# Fitting a nanobody to a thioesterase's β-strands

How does a binder cover a surface where small hydrophobic patches lie among glutamates and arginines? Burying the patches is favorable, but burying a charge without a partner is costly. This is the problem posed by a site on the Tol-pal system-associated acyl-CoA thioesterase from Gammaproteobacteria.

Target sequence: MGAPPEFSLPVRVYIEDTDAGGIVYYVNYLKFMERARTEYLRSFGYQHYALADEDFQFVVHSCEVRYLKPARIDDALHVTAALARIGRAGLDFVQQVRRDGELLCEGRVKVACVRASDLVPRALPTALRSAMQAAS

Starting nanobody: QVQLQESGGGLVEAGGSLRLSCLGSGLTDSLYEMGWFRQAPGKEREFVASIWRLFGETNYADSVKGRFTISRDNAKNTVYLQMSSLKPEDTAVYYCAGQRGINRYVWGQGTQVTVSS

This is the structural model for those sequences.
């Protein structure tokens, strides 16, 4: 099998995602990106917050986003998630929001791996780190 | 598909300057970072400089800091490497590279830079 394609999540824009002008309110792009990261990690058998066999979860450390073109109610979007860095205790995601191939929004999201019990930084589980490295 | 083509290499005297260009074609906005590597005869390919697509954050190898400047022109899909205060040890084939994953790179064909003493 060759290198896997970039992960992408389809997202339909609903009225609840938009402001009075019918365009997506800017913070909701962050929600779309979060959904994509959640489903990306689910593909390795992990979910944020609830179901890991190990005491860990991911929290957002920082987020940088550029808004290029508006998405509108009823648009069909594709939200990507790709890793630019796999660190000892963190992941750097690069993410894009596209409509019919057109780039609407792009970002870099740095997440930290922490112990779920007390939110103290910890190393990524070894199996997850290896799986993500192999798939990247 | 993304393709990268370098230009601007040549022969230059020590202390001189040269500007390399890397023209991208295809889905260049899928490359989140672009940059330059170089390979001198008998040596391994080494990192020179890079620039992020998002906000233009740059990184440089210690050996070129203060002498080389990487920049981009999004309208022309081109990344530049301005080289100044060139030394004979900068002699190498310079390769443009773009990154779309941790282990997924797109490479250009390379352009020769020769710095005479």
């Amino acid at each position: 099998m060759g290198a896997p394609p970039e992960f992408s999540l389809p997202v339909r824009v609903y009225i609840e995602d938009t402001d009075a002008g019918g365009i997506v309110y800017y913070v909701n792009y962050l929600k779309f990106m979060e959904r994509a990261r959640t489903e990306y990690l689910r593909s390795f058998g992990y979910q944020h917050y609830a179901l890991a066999d190990e005491d860990f979860q991911f929290v957002v450390h920082s987020c940088e986003v550029r808004y290029l073109k508006p998405a509108r109610i009823d648009d069909a979007l594709h939200v990507t998630a790709a890793l630019a860095r796999i660190g000892r205790a963190g992941l750097d995601f690069v993410q894009q929001v596209r409509r019919d191939g057109e780039l609407l929004c792009e970002g870099r999201v740095k997440v930290a791996c922490v112990r779920a019990s007390d939110l103290v930084p910890r190393a990524l589980p070894t199996a997850l780190r290896s799986a993500m490295q192999a798939a990247s | 598909q993304v393709q990268l083509q370098e230009s601007g290499g040549g022969l230059v005297e020590a202390g001189g300057s040269l500007r390399l260009s890397c023209l991208g074609s295809g889905l260049t906005d899928s490359l989140y970072e672009m940059g330059w590597f170089r390979q001198a005869p008998g040596k391994e390919r080494e990192f020179v400089a890079s620039i992020w697509r998002l906000f233009g954050e740059t990184n440089y190898a210690d050996s070129v800091k203060g002498r080389f400047t990487i920049s981009r022109d999004n309208a022309k899909n081109t990344v530049y490497l301005q080289m100044s205060s060139l030394k004979p040890e900068d002699t190498a084939v310079y390769y443009c590279a773009g990154q779309r994953g941790i282990n997924r790179y797109v490479w250009g064909q390379g352009t020769q830079v020769t710095v005479s003493s």

All structures and outcomes here are computed predictions, and no binding has been measured. Numbering is sequential along each chain rather than following an antibody scheme. Each round mutates the running best, initially the starting nanobody.

## Across the three binding loops

Problem 1. The binder's D29, in CDR1, forms a salt bridge with target R98, rests against L103 and makes a backbone hydrogen bond to Q96. What does D29F do?

Solution. It is predicted to impair binding severely, leaving no reliable pose. Losing the charge pair is a likely cause.

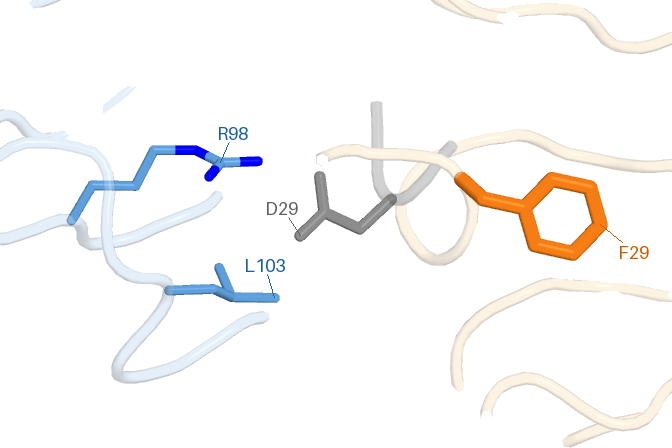
D29F overlaid on the earlier pose, with the old side chain gray, the new one orange, and target R98 and L103 blue. The close-ups each come from a single predicted structure, whose polar contacts are dashed; the text goes by what most predictions agree on, which may be fewer bonds.

Problem 2. In CDR3, R100 has no lasting contact with the target. How does R100L fare?

Solution. It scores far below the running best and cannot be placed confidently. The contacts do not explain why.

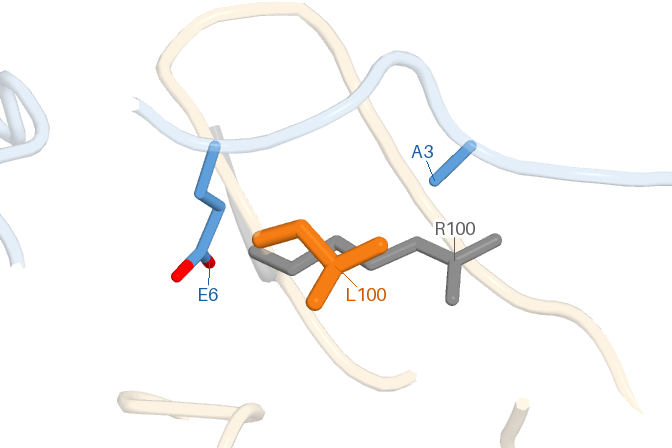
R100L with target A3 and E6.

Problem 3. CDR2's F55 lies against target E64 and R66, while CDR3's I102 covers target L83 through I86 and S136. What follows from F55T+I102L?

Solution. Predicted binding is essentially unchanged, and the pair is not kept. T55 retains only E64, while L102 touches R85, I86 and S136 and forms a backbone hydrogen bond with L83. Both mutations may be mild, or their effects may cancel.

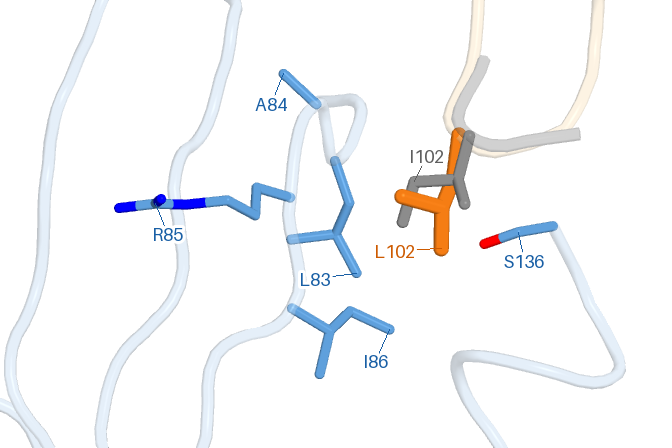
I102L with target L83 through I86 and S136.

Problem 4. Binder S30 grazes target R98, and binder R53 packs against target E106 in a salt bridge. What about S30D+R53K?

Solution. The pair is predicted to weaken binding greatly, and no dependable pose emerges. Lysine may miss arginine's pairing geometry, or the added acid may disturb CDR1.

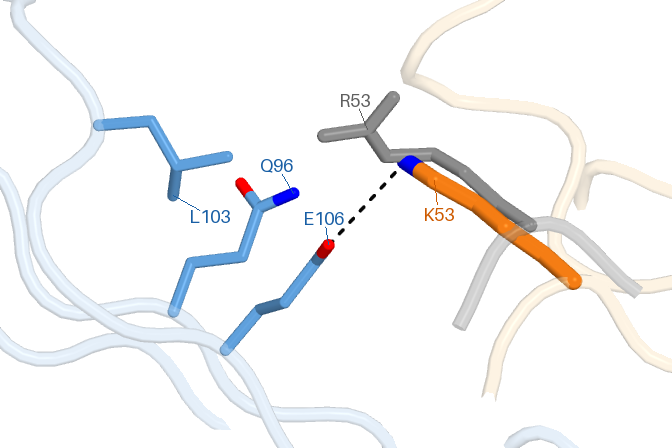
R53K with target Q96, L103 and E106.

Problem 5. Binder D29 engages target Q96, R98 and L103. What happens with D29G?

Solution. This scores far below the running best, with its placement uncertain. Since both tiny and bulky replacements suffer, the missing carboxylate is the likely common cause.

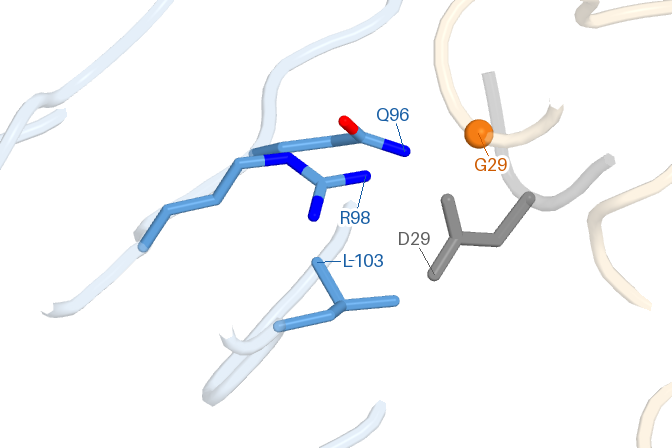
D29G with target Q96, R98 and L103.

## Side chains lying on the strands

Problem 6. Binder L54 touches target E64, G107 and R108, and binder I102 lies along target L83 through I86. Where does L54Y+I102T land?

Solution. It scores far below the running best and yields no convincing complex. Tyrosine may crowd its site, or threonine may offer too little nonpolar surface; the pair cannot tell us which.

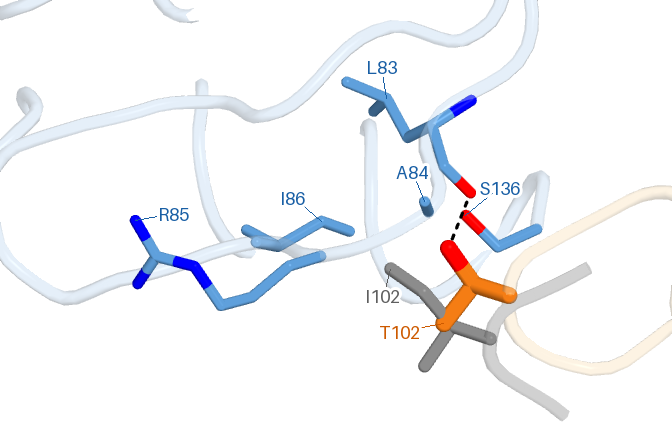
I102T with target L83 through I86 and S136.

Problem 7. In CDR2, W52 rests on target V94 and R108, and L54 also meets R108, along with E64 and G107. What does W52D+L54D do?

Solution. It is predicted to impair binding sharply, with no settled pose. Any attraction to R108 is probably outweighed by lost packing or by repulsion from the target's glutamates.

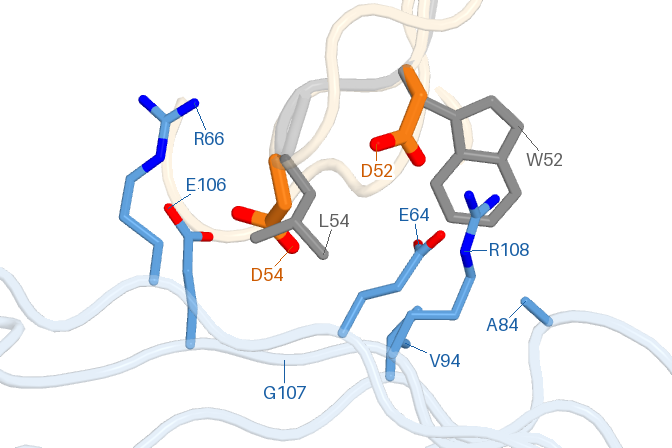
W52D+L54D overlaid on the earlier pose, with target residues including E64, V94, E106 and R108.

Problem 8. CDR1's Y32 covers target A84 and V94. How does Y32L compare?

Solution. Leucine is predicted to weaken binding greatly, and the pose becomes unreliable. This patch may need the reach and flat face of a ring.

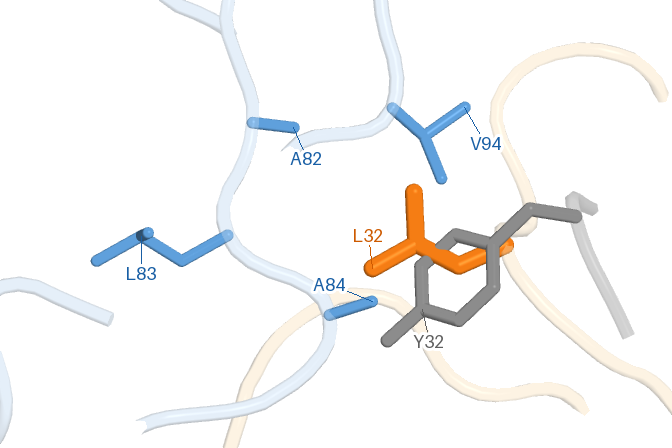
Y32L with target A82, L83, A84 and V94.

## CDR3 beside the target's L83 strand

Problem 9. Binder I102 sits on target L83 through I86 and S136, while binder N103 brushes target Q133 and S136. What comes of I102P+N103L?

Solution. The pair scores far below the running best, without a trustworthy pose. Proline lacks a backbone NH and could distort the loop, although N103L may also contribute.

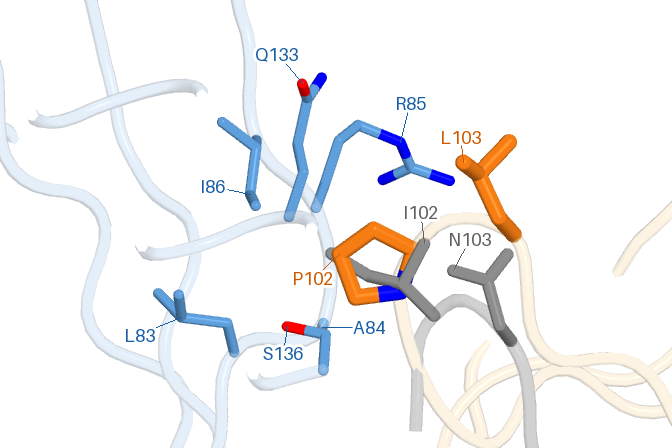
I102P+N103L with target L83 through I86, Q133 and S136.

Problem 10. The binder's G101 only skims target L83. What does G101A change?

Solution. It is predicted to improve binding and becomes the running best. A101 lightly touches target E6, A82 and L83, while binder I102 loses target S136 and binder R104 loses its hydrogen bond to target P4. With so little new contact, the benefit may come from a less flexible loop.

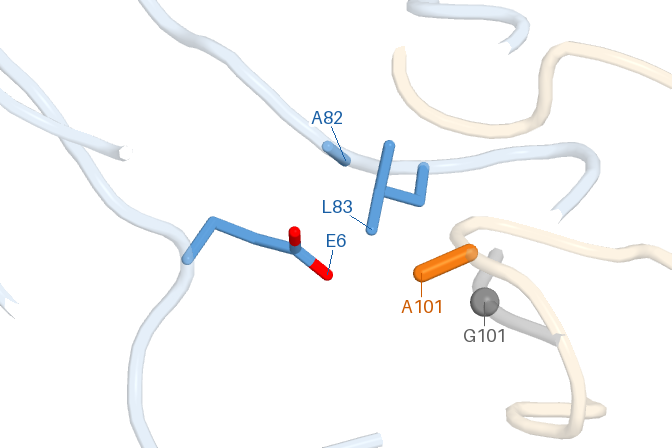
G101A with target E6, A82 and L83.

## CDR1 and CDR2 at the target's arginines

Problem 11. Binder L27 leans on target R98, and binder E57 forms a salt bridge with target R108. What is the effect of L27Q+E57D?

Solution. Together they are predicted to strengthen binding, and both join G101A in the running best. Q27 hydrogen-bonds to the backbone of the target's G101, and D57 keeps the salt bridge. Packing also shifts: binder F55 gains target G107 and R108, while binder L54 trades E64 and G107 for R66. The new hydrogen bond or the reseated CDR2 could be responsible, so neither mutation takes sole credit.

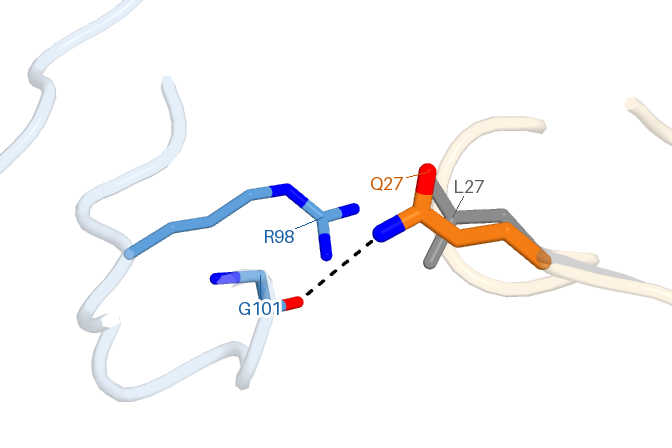
L27Q with target R98 and G101.

Problem 12. Binder S30 grazes target Q96 and R98, and binder F55 now spans target E64, R66, G107 and R108. How does S30T+F55P fare?

Solution. It scores below the running best and is dropped. T30 makes the same faint contacts, but P55 keeps only E64. Binder W52 moves from target V94 to A84, and binder R53 gains a backbone hydrogen bond to target R66 while nearing its like charge. Lost ring packing plausibly contributes.

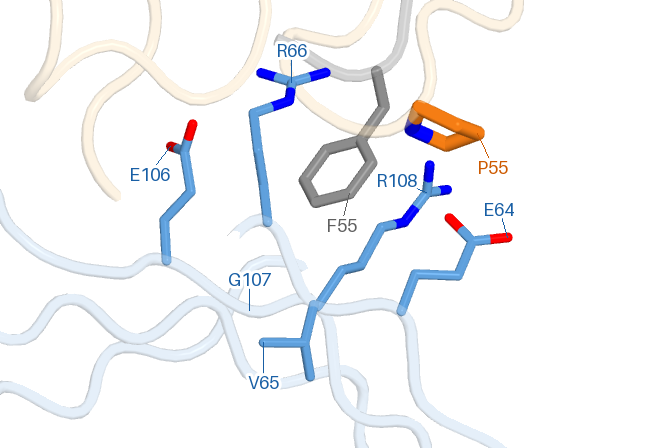
F55P with target E64 through R66 and E106 through R108.

Problem 13. Binder D29 still pairs with target R98 and contacts Q96 and L103. What does D29A do?

Solution. Alanine is predicted to impair binding severely. It preserves the Q96 and L103 contacts but loses the salt bridge; binder Q27's hydrogen bond and L54's contact with target R66 also disappear. As with phenylalanine and glycine, the missing charge seems decisive.

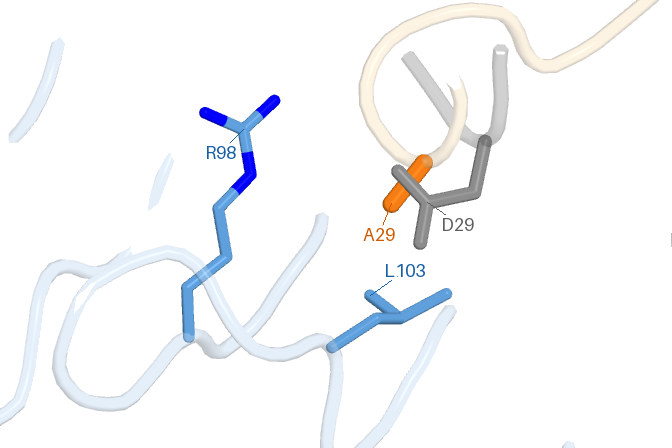
D29A with target R98 and L103.

Problem 14. The ring of binder F55 covers target E64, R66, G107 and R108. What follows from F55L alone?

Solution. It is predicted to weaken binding. L55 holds E64 and R66 but loses G107 and R108, and packing gained elsewhere apparently does not compensate. The ring's breadth probably helps here. The neutral round with F55T included another mutation and came before the ring had this reach.

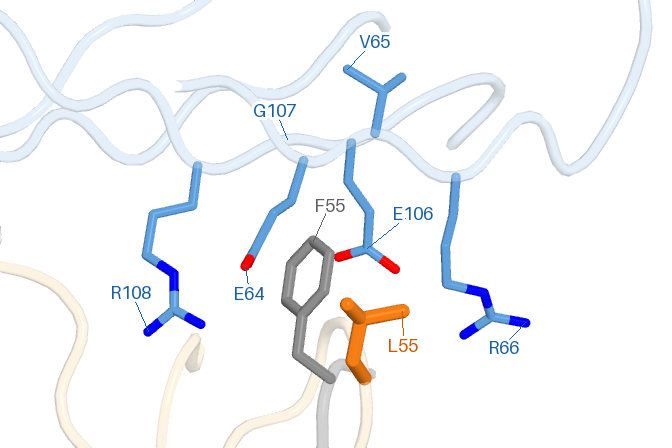
F55L with target E64 through R66 and E106 through R108.

## CDR3 and its surroundings

Problem 15. Binder I102 packs along target L83 through I86 and now shares a backbone hydrogen bond with L83. What about I102F?

Solution. It scores far below the running best, with no credible placement. The ring is probably too bulky for a loop lying so close to the strand.

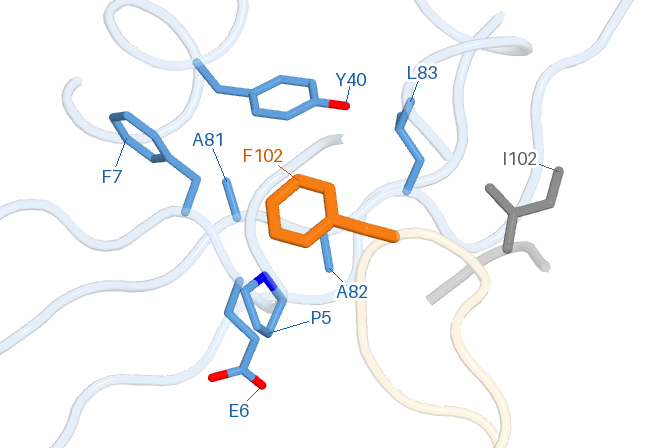
I102F overlaid on the earlier pose, with target residues including F7, Y40 and L83.

Problem 16. Binder R100 just brushes target A82. How does R100I compare?

Solution. It is predicted to weaken binding greatly. I100 makes no persistent target contact, so the contacts again offer little explanation. Arginine may support the loop's shape in a way that leucine and isoleucine cannot.

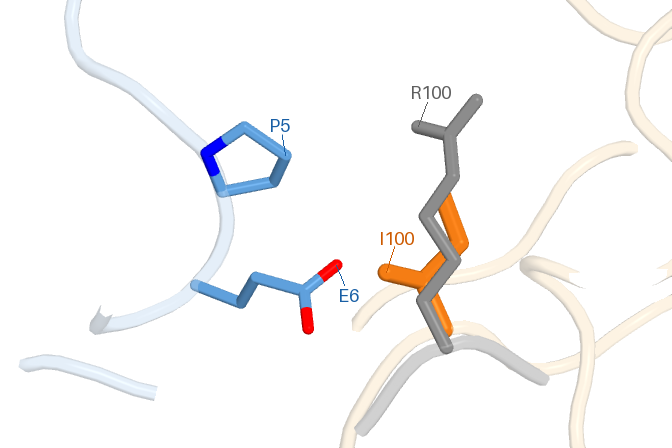
R100I with target P5 and E6.

## The whole interface

The overall best is L27Q+E57D+G101A. It scores far above the start, with a moderately confident predicted interface.

Final sequence: QVQLQESGGGLVEAGGSLRLSCLGSGQTDSLYEMGWFRQAPGKEREFVASIWRLFGDTNYADSVKGRFTISRDNAKNTVYLQMSSLKPEDTAVYYCAGQRAINRYVWGQGTQVTVSS

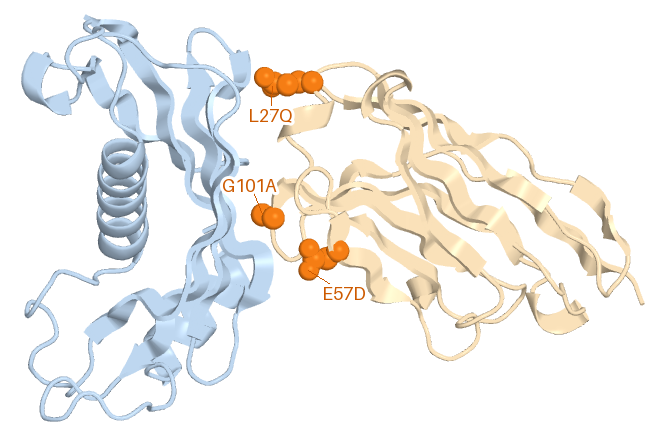
The final complex, with the target pale blue, the binder pale orange and the side chains from L27Q+E57D+G101A as orange spheres.

The predictions favor a binder that answers the target's charges: D29 against target R98 most clearly, with R53 against target E106 and an acid at 57 against target R108. Between these pairs, they favor aromatic rings at binder positions 32, 52 and 55 and leucine at 54, although 52, 53 and 54 are tested only in double mutations. Glutamine at 27 and aspartate at 57 are supported as a pair.

In CDR3, they favor arginine at 100, alanine at 101 and a medium aliphatic side chain at 102, either isoleucine or possibly leucine. They argue against removing the charge at 29, exchanging CDR2's packing residues for acids, replacing the rings at 32 or 55 with leucine, placing a bulky ring at 102, or making position 100 aliphatic.